The site on 5-hydroxyisourate hydrolase from Saccharomycetales posed a mixed chemical problem. Its strands and loops set leucine, valine and tyrosine side chains beside histidines, arginines and exposed backbone, so a binder had to cover nonpolar surface while accommodating the polar groups around it. Structures and changes in binding were all predicted computationally, and none was checked by experiment.

The target sequence was: MSRDYITCHILDTVTGLPAPKVRVELSRLQNGEEIPIATGHTDNDGRISNWESARVTSVIPGAHKIKFETGPYLSSKTKGEVFFPVVEVVFVVSDPPQAHYHIPLLLSNYSYSTYRGS

The starting design, a 63-residue minibinder with two helices joined by a loop, was: PTQEELDDMEEDLLDREILKLSRKFNKANGGKVDPESSAALNGMLLELIASIRAMFAAIRAAQ

Structure prediction before any mutation:
């Protein structure tokens, strides 16, 4: 199965392992509104290549947001203290769109990084 | 290779090297996860990412 147009993954830099079973929401931002597109959970490699609630096979140019529900994941590992209960990454789909958008999250207890992946 | 194949290769290498460096750092750092240790690892990971992305940029330019 080919990958969806927008993909993401989470690497846990504390354990040095992928972060599986993290719930993630994808939305489009327009005129002050958040328009839901898809939801899913990261797999055993920490990836969402195909969303669960809907396939994402096309995109509308403009601002998008990925919401990583990091709280339950981090809570299970840090004995209750969670500094990042959610991580949201806003990014722009260009006009015309690129062929694919990949949003990685490198996650630790008190730091995270993202960059535009391939 | 196709552009999609290069993207997959790059992301696979990034995943492997990021996780490997994280494990090596955490072992050497005694498993500390305080803000200072987190920031130090983050800096090393950003340099690693930049290096791998530069390598693939050069590969793509040679195509």
């Amino acid at each position: 199965m080919s990958r969806d147009y927008i993909t993401c993954h989470i690497l846990d830099t504390v354990t040095g392992l992928p972060a599986p079973k993290v719930r993630v929401e994808l939305s489009r931002l327009q005129n002050g509104e958040e328009i839901p597109i898809a939801t899913g959970h990261t797999d055993n490699d920490g990836r969402i290549s195909n969303w669960e609630s809907a396939r994402v096979t096309s995109v509308i140019p403009g601002a998008h947001k990925i919401k990583f529900e990091t709280g339950p994941y981090l809570s299970s590992k840090t004995k209750g203290e969670v500094f990042f209960p959610v991580v949201e990454v806003v990014f722009v789909v260009s006009d015309p769109p690129q062929a694919h958008y990949h949003i990685p999250l490198l996650l630790s207890n008190y730091s995270y990084s993202t960059y535009r992946g391939s | 290779p196709t552009q999609e194949e290069l993207d997959d290769m790059e992301e696979d290498l990034l995943d492997r090297e990021i996780l490997k460096l994280s494990r090596k750092f955490n072992k050497a750092n005694g498993g500390k996860v305080d803000p200072e240790s987190s920031a130090a690892l983050n800096g090393m990971l950003l340099e690693l990412i930049a290096s791998i992305r530069a390598m693939f940029a050069a590969i793509r330019a040679a195509q």

Each round mutated the best design so far, the incumbent, and was compared with it.

The first round combined N26D, V33I and S38F, and predicted affinity fell sharply. Binder N26 had hydrogen-bonded to the backbone of target T13 and V14, V33 in the loop had rested on V14 and N109, and S38 had hydrogen-bonded to S108. The variant could not be placed reliably, so its contacts were unknown. Aspartate cannot donate a hydrogen bond as asparagine does, and phenylalanine may have been too bulky.

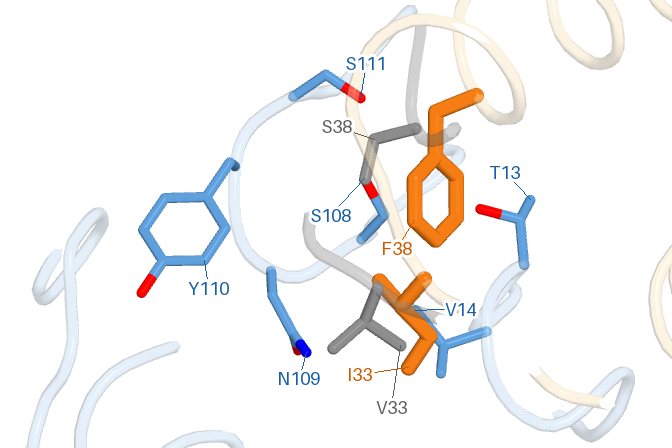
S38F and V33I near target V14, S108, N109 and Y110, with old side chains gray, new ones orange and target residues blue. In every panel, a dashed line is a polar contact in that particular model; only those that persist from model to model count as bonds in the text.

With E11D, L41A and L45T, the binder was predicted to bind more weakly, in an uncertain orientation. Its E11 had reached target H102 and S118, while both leucines, on the second helix, had covered T13. Every replacement was smaller, which suggested lost reach and packing.

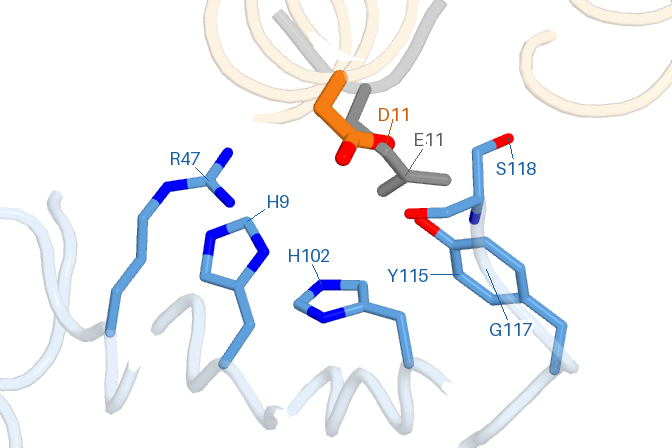
E11D beside target H9, R47, H102 and S118.

L14M and R23Q also lowered predicted affinity. Methionine still lay against target Y115, and glutamine kept the arginine's packing and backbone hydrogen bond at G16. These preserved contacts did not explain the decline.

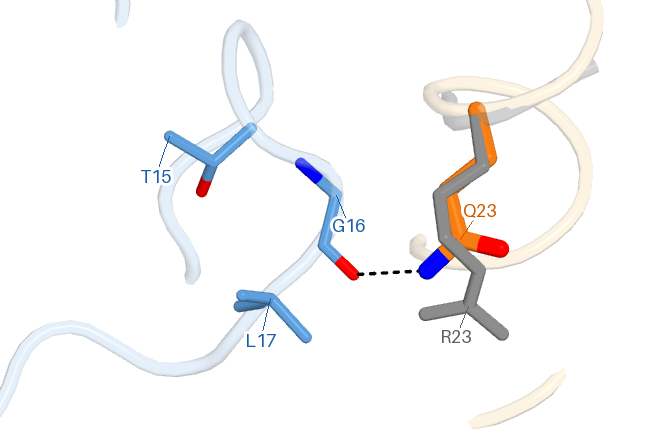
R23Q beside target T15, G16 and L17.

D7N, tried alone, left predicted affinity essentially unchanged, and the incumbent stayed. The neutral amide gave up a salt bridge to target R3 but still touched S118. That bridge appeared dispensable, perhaps because binder E4 and D8 also paired with R3.

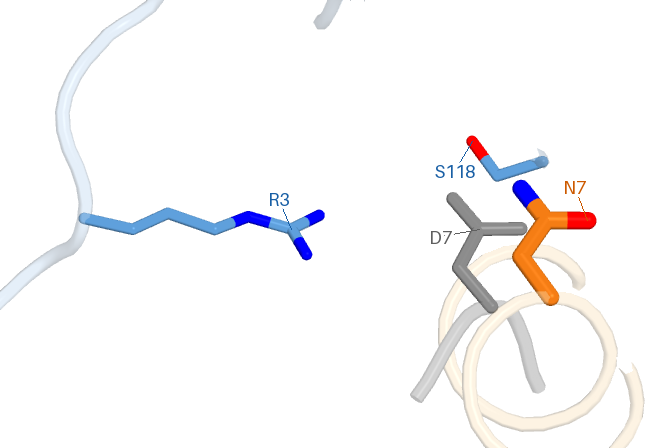
D7N with target R3 and S118.

Predicted affinity fell in the fifth round, which joined L19M, V33A and L45V. Binder L19 had occupied a patch formed by target L11, G16, L17 and P18, while V33 and L45 had met the neighbouring V14 and T13. No dependable model of the complex emerged. Shortening the latter two side chains may have left that loop poorly covered.

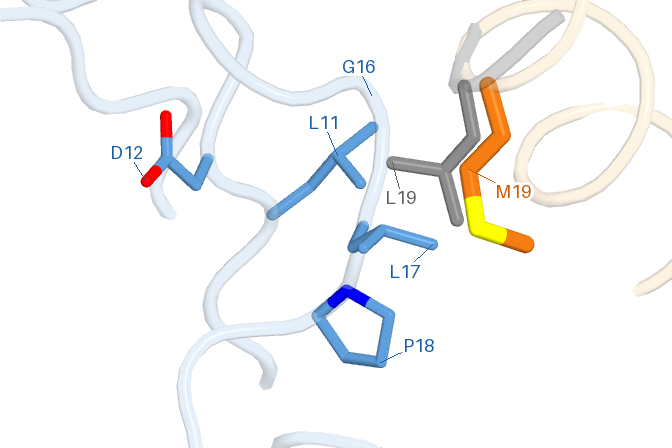
L19M against target L11, G16, L17 and P18.

The single mutation I18H caused a large fall in predicted affinity. The binder's isoleucine had sat on target L11 and L106, hydrocarbon side chains on the strands. Although the new arrangement was uncertain, a polar imidazole plausibly suited this surface poorly, since leucines offer it no hydrogen-bonding partner.

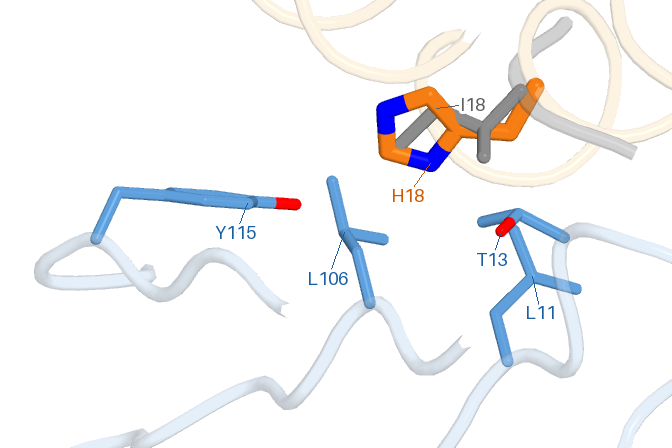
I18H near target L11, T13, L106 and Y115.

L19P was predicted to weaken binding, and likewise gave no trustworthy placement. Proline lacks both the backbone amide hydrogen that a helix needs and the reach of leucine. It may have distorted the first helix while uncovering the patch between target L11 and P18.

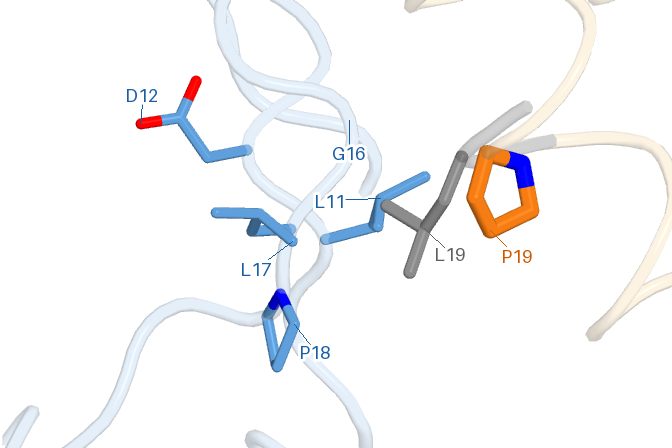
L19P beside target L11, G16, L17 and P18.

When I18Q, R23E and L45M were combined, predicted affinity dropped steeply and the binding mode became unclear. Glutamine again brought a polar group to the position facing target L11 and L106, consistent with the histidine result. However, the charge reversal beside target G16 and the altered side chain over T13 could also have contributed.

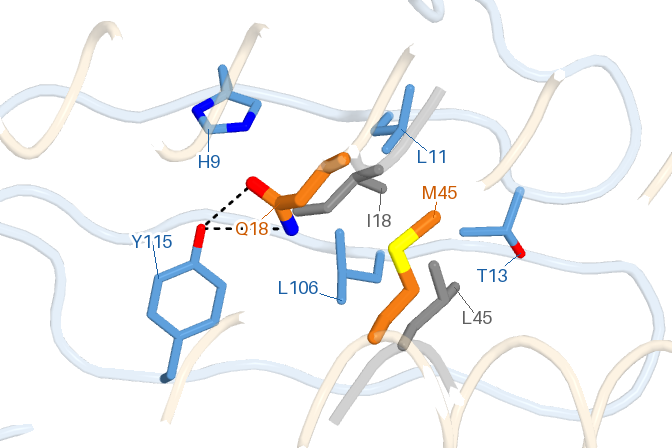
I18Q and L45M around target L11, T13, L106 and Y115.

The variant carrying N26V, N42T and I49L was predicted to bind more weakly. Valine could not reproduce the hydrogen bonds from binder N26 to the target backbone, threonine might not have reached target S113 as N42 had, and leucine reshaped the side chain facing Y115. Without a reliable structure, these remained conjectures.

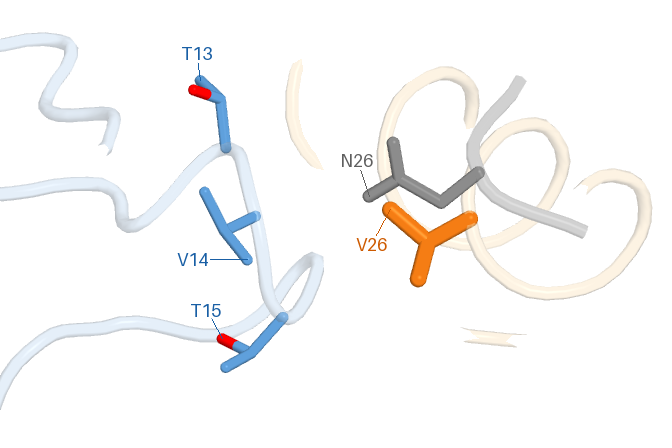
N26V beside target T13, V14 and T15.

D7N returned in the tenth round with L14F and D34K, and predicted affinity fell markedly, leaving the complex poorly defined. Because D7N alone had been neutral, suspicion rested on its companions. Phenylalanine might have crowded target Y115, while lysine reversed the charge of a binder loop residue that had only grazed Y110.

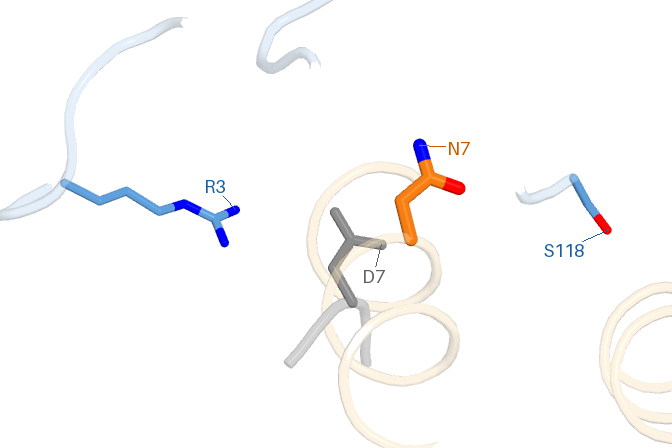
D7N near target R3 and S118.

Pairing L14E with S22A reduced predicted affinity. Glutamate replaced packing on target Y115 with a hydrogen bond, and alanine remained against T13. Binder E11 also shifted, leaving the backbone of target S118 for a salt bridge with R47 and a hydrogen bond to H102. The new polar contacts did not account for the loss.

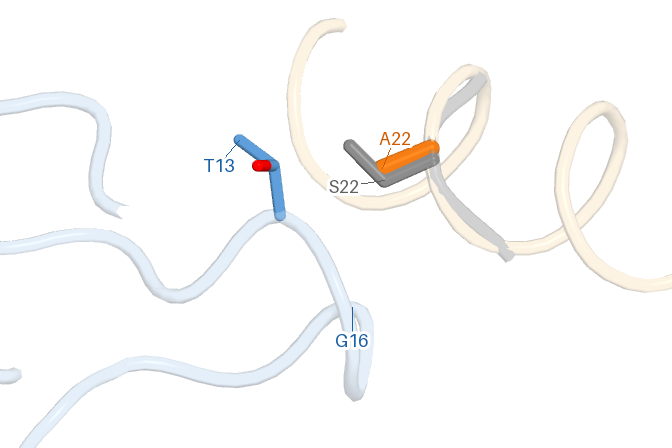
S22A with target T13 and G16.

Much weaker binding was predicted for D12E, S22Q and R23S, with no settled orientation. Binder D12 had been only marginally in contact with target R47. Glutamine may have overfilled the space that S22 occupied against T13, and serine was probably too short to keep the arginine's hydrogen bond to G16.

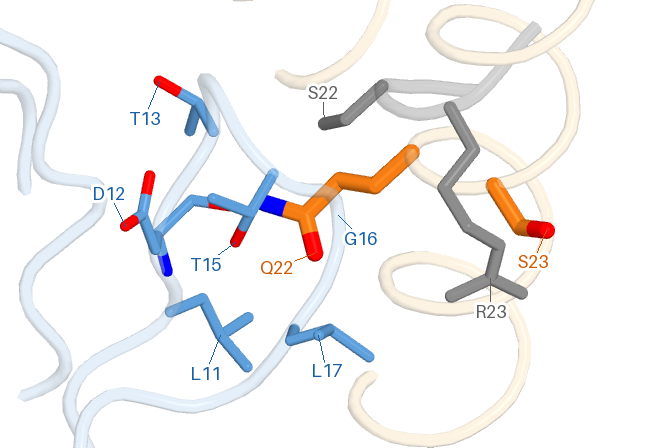
S22Q and R23S near target L11, T13, G16 and L17.

E11N, R23S and L45M likewise brought a large predicted loss and an unreliable model. Asparagine shortened and neutralized the binder side chain near target H102 and S118, serine again withdrew from G16, and methionine replaced the leucine on T13. No single cause could be separated.

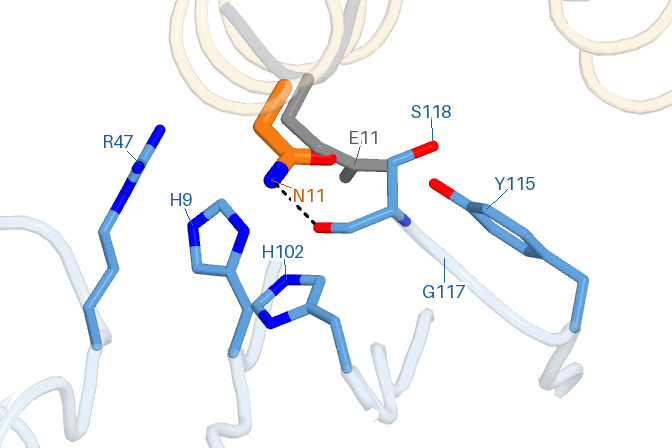
E11N among target H9, R47, H102 and S118.

With L19F, predicted affinity rose, and the variant became the incumbent. Phenylalanine met the same target residues as leucine had, L11, G16, L17 and P18, while binder D15 lost its packing on L11. A broad, rigid ring probably covered this patch more fully, helped by the absence of a side chain at G16. That reading also fitted the loss with the much smaller proline; flexible methionine had never been tried alone.

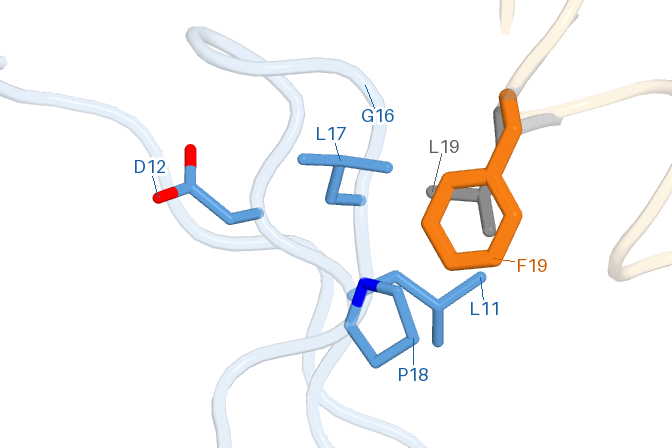
L19F against target L11, G16, L17 and P18.

The next round added S38A, N42D and L46M on the second helix; the design was predicted to bind more tightly, and all three were carried forward. Alanine lay on target Y110, as serine had in the incumbent, and aspartate retained the hydrogen bond to S113. Methionine packed on S113, which leucine had scarcely reached, although binder V33 lost contact with N109. Alanine's helix preference, a charged hydrogen-bond acceptor and methionine's length were all plausible contributors.

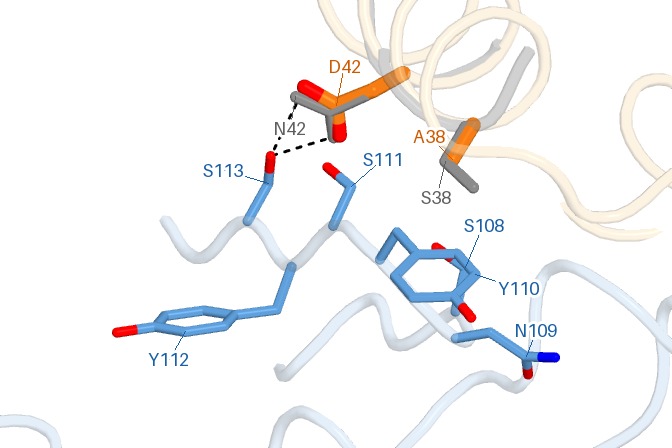
N42D and S38A along the target loop from S108 to S113.

E10S with P35R sent predicted affinity steeply down, and the binder's position became doubtful. Serine probably could not span the distance over which E10 had hydrogen-bonded to target S118. Arginine replaced a compact proline that had both rested on target Y110 and suited the start of the second helix.

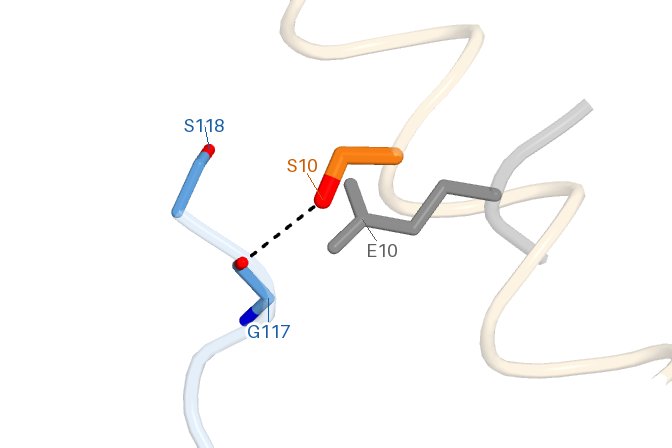
E10S near target G117 and S118.

The more conservative E10Q and S22A were also predicted to weaken binding. Glutamine kept the hydrogen bond to target S118 and alanine stayed on T13; elsewhere, binder E11 gained packing on S118 and R53 lost it on Y115. These small shifts offered no clear explanation. Both variants containing S22A had lost ground, which hinted at a role for the serine hydroxyl without isolating it.

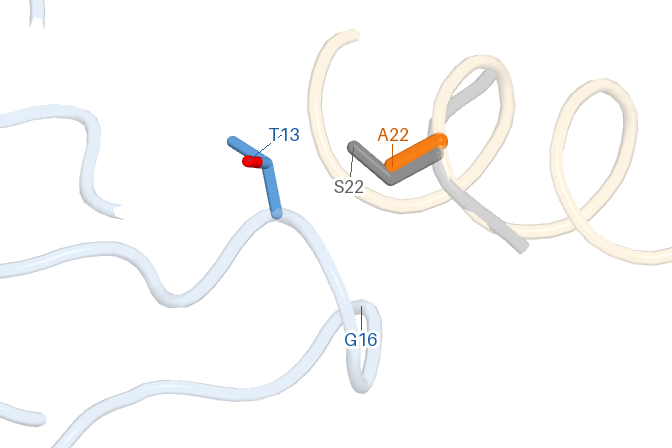
S22A beside target T13 and G16.

L14E together with D15T raised predicted affinity greatly, giving a new incumbent. Glutamate hydrogen-bonded to target Y115, by then only brushed by leucine. Threonine gave up the aspartate's hydrogen bond to H9 and salt bridge to R47, and instead packed on H9 and L11. Binder E11 moved from the S118 backbone to hydrogen-bond with H9, D8 paired with R3, and E10 packed on S118, while R53 lost packing on Y115. Threonine's methyl group may have suited the edge of the leucine surface better than a carboxylate did, with E11 taking over the polar role.

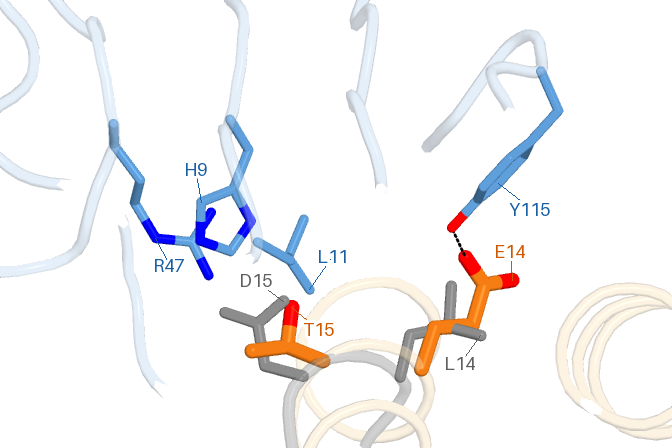
D15T and L14E with target H9, L11, R47 and Y115.

The reversions T15D and A38S produced a large fall in predicted affinity and were not kept. Aspartate recovered its bonds to target H9 and R47, binder E11 left H9 for the S118 backbone, and M46 gained contact with Y115. Serine touched Y110 just as alanine had. Since E14 was still present, the result pointed to threonine as important, although A38S could have shared responsibility. A restored salt bridge evidently did not guarantee a better prediction.

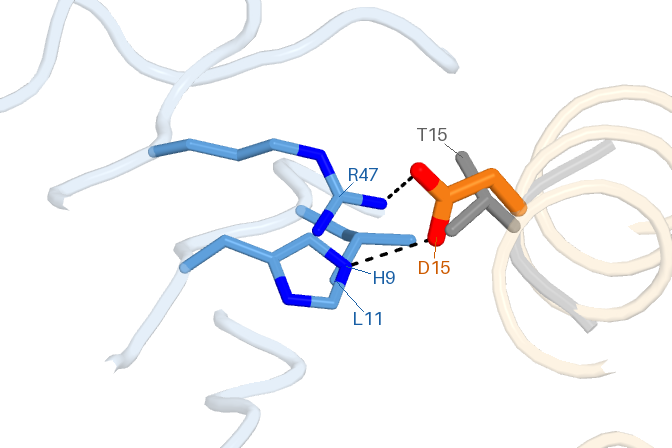
T15D beside target H9, L11 and R47.

The best design overall came from the eighteenth round and carried L14E, D15T, L19F, S38A, N42D and L46M. It had a confidently modelled interface and was predicted to bind far more tightly than the starting design.

Its sequence was: PTQEELDDMEEDLETREIFKLSRKFNKANGGKVDPESAAALDGMLMELIASIRAMFAAIRAAQ

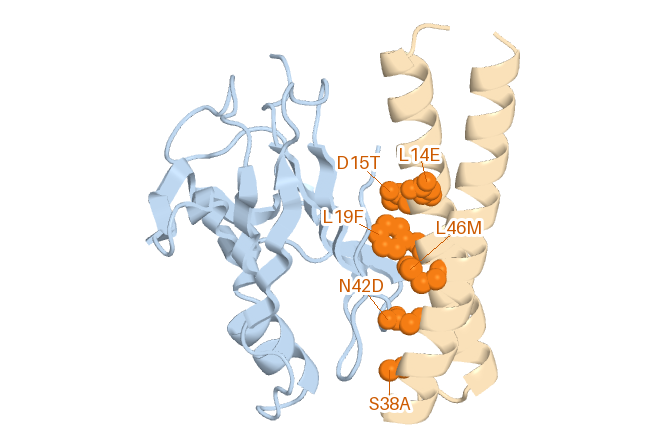
The final complex, with the target pale blue, the binder pale orange and side chains that differ from the start as orange spheres.

For this target, the predictions favored a nonpolar centre on the binder's first helix: aliphatic I18 on target L11 and L106, and aromatic F19 across L11, G16, L17 and P18. Less directly, they favored a small, uncharged T15 against H9 and L11. Around that centre, the preferred design used long acidic side chains, with binder E10 reaching target S118, E11 engaging H9 and R47, and E14 bonding to Y115. A small S22 met T13, and R23 reached the G16 backbone. On the second helix, compact P35 and A38 faced Y110, L41 and L45 covered T13, and D42 and M46 met S113, though these preferences rested on combined mutations.

The predictions argued against polar residues at binder position 18 and proline at 19, and more tentatively against aspartate at 15, bulk at 22 or 38, and shorter side chains at 10, 11, 23 or 45. They rewarded close coverage of the target's leucine surface more consistently than the presence of any particular salt bridge.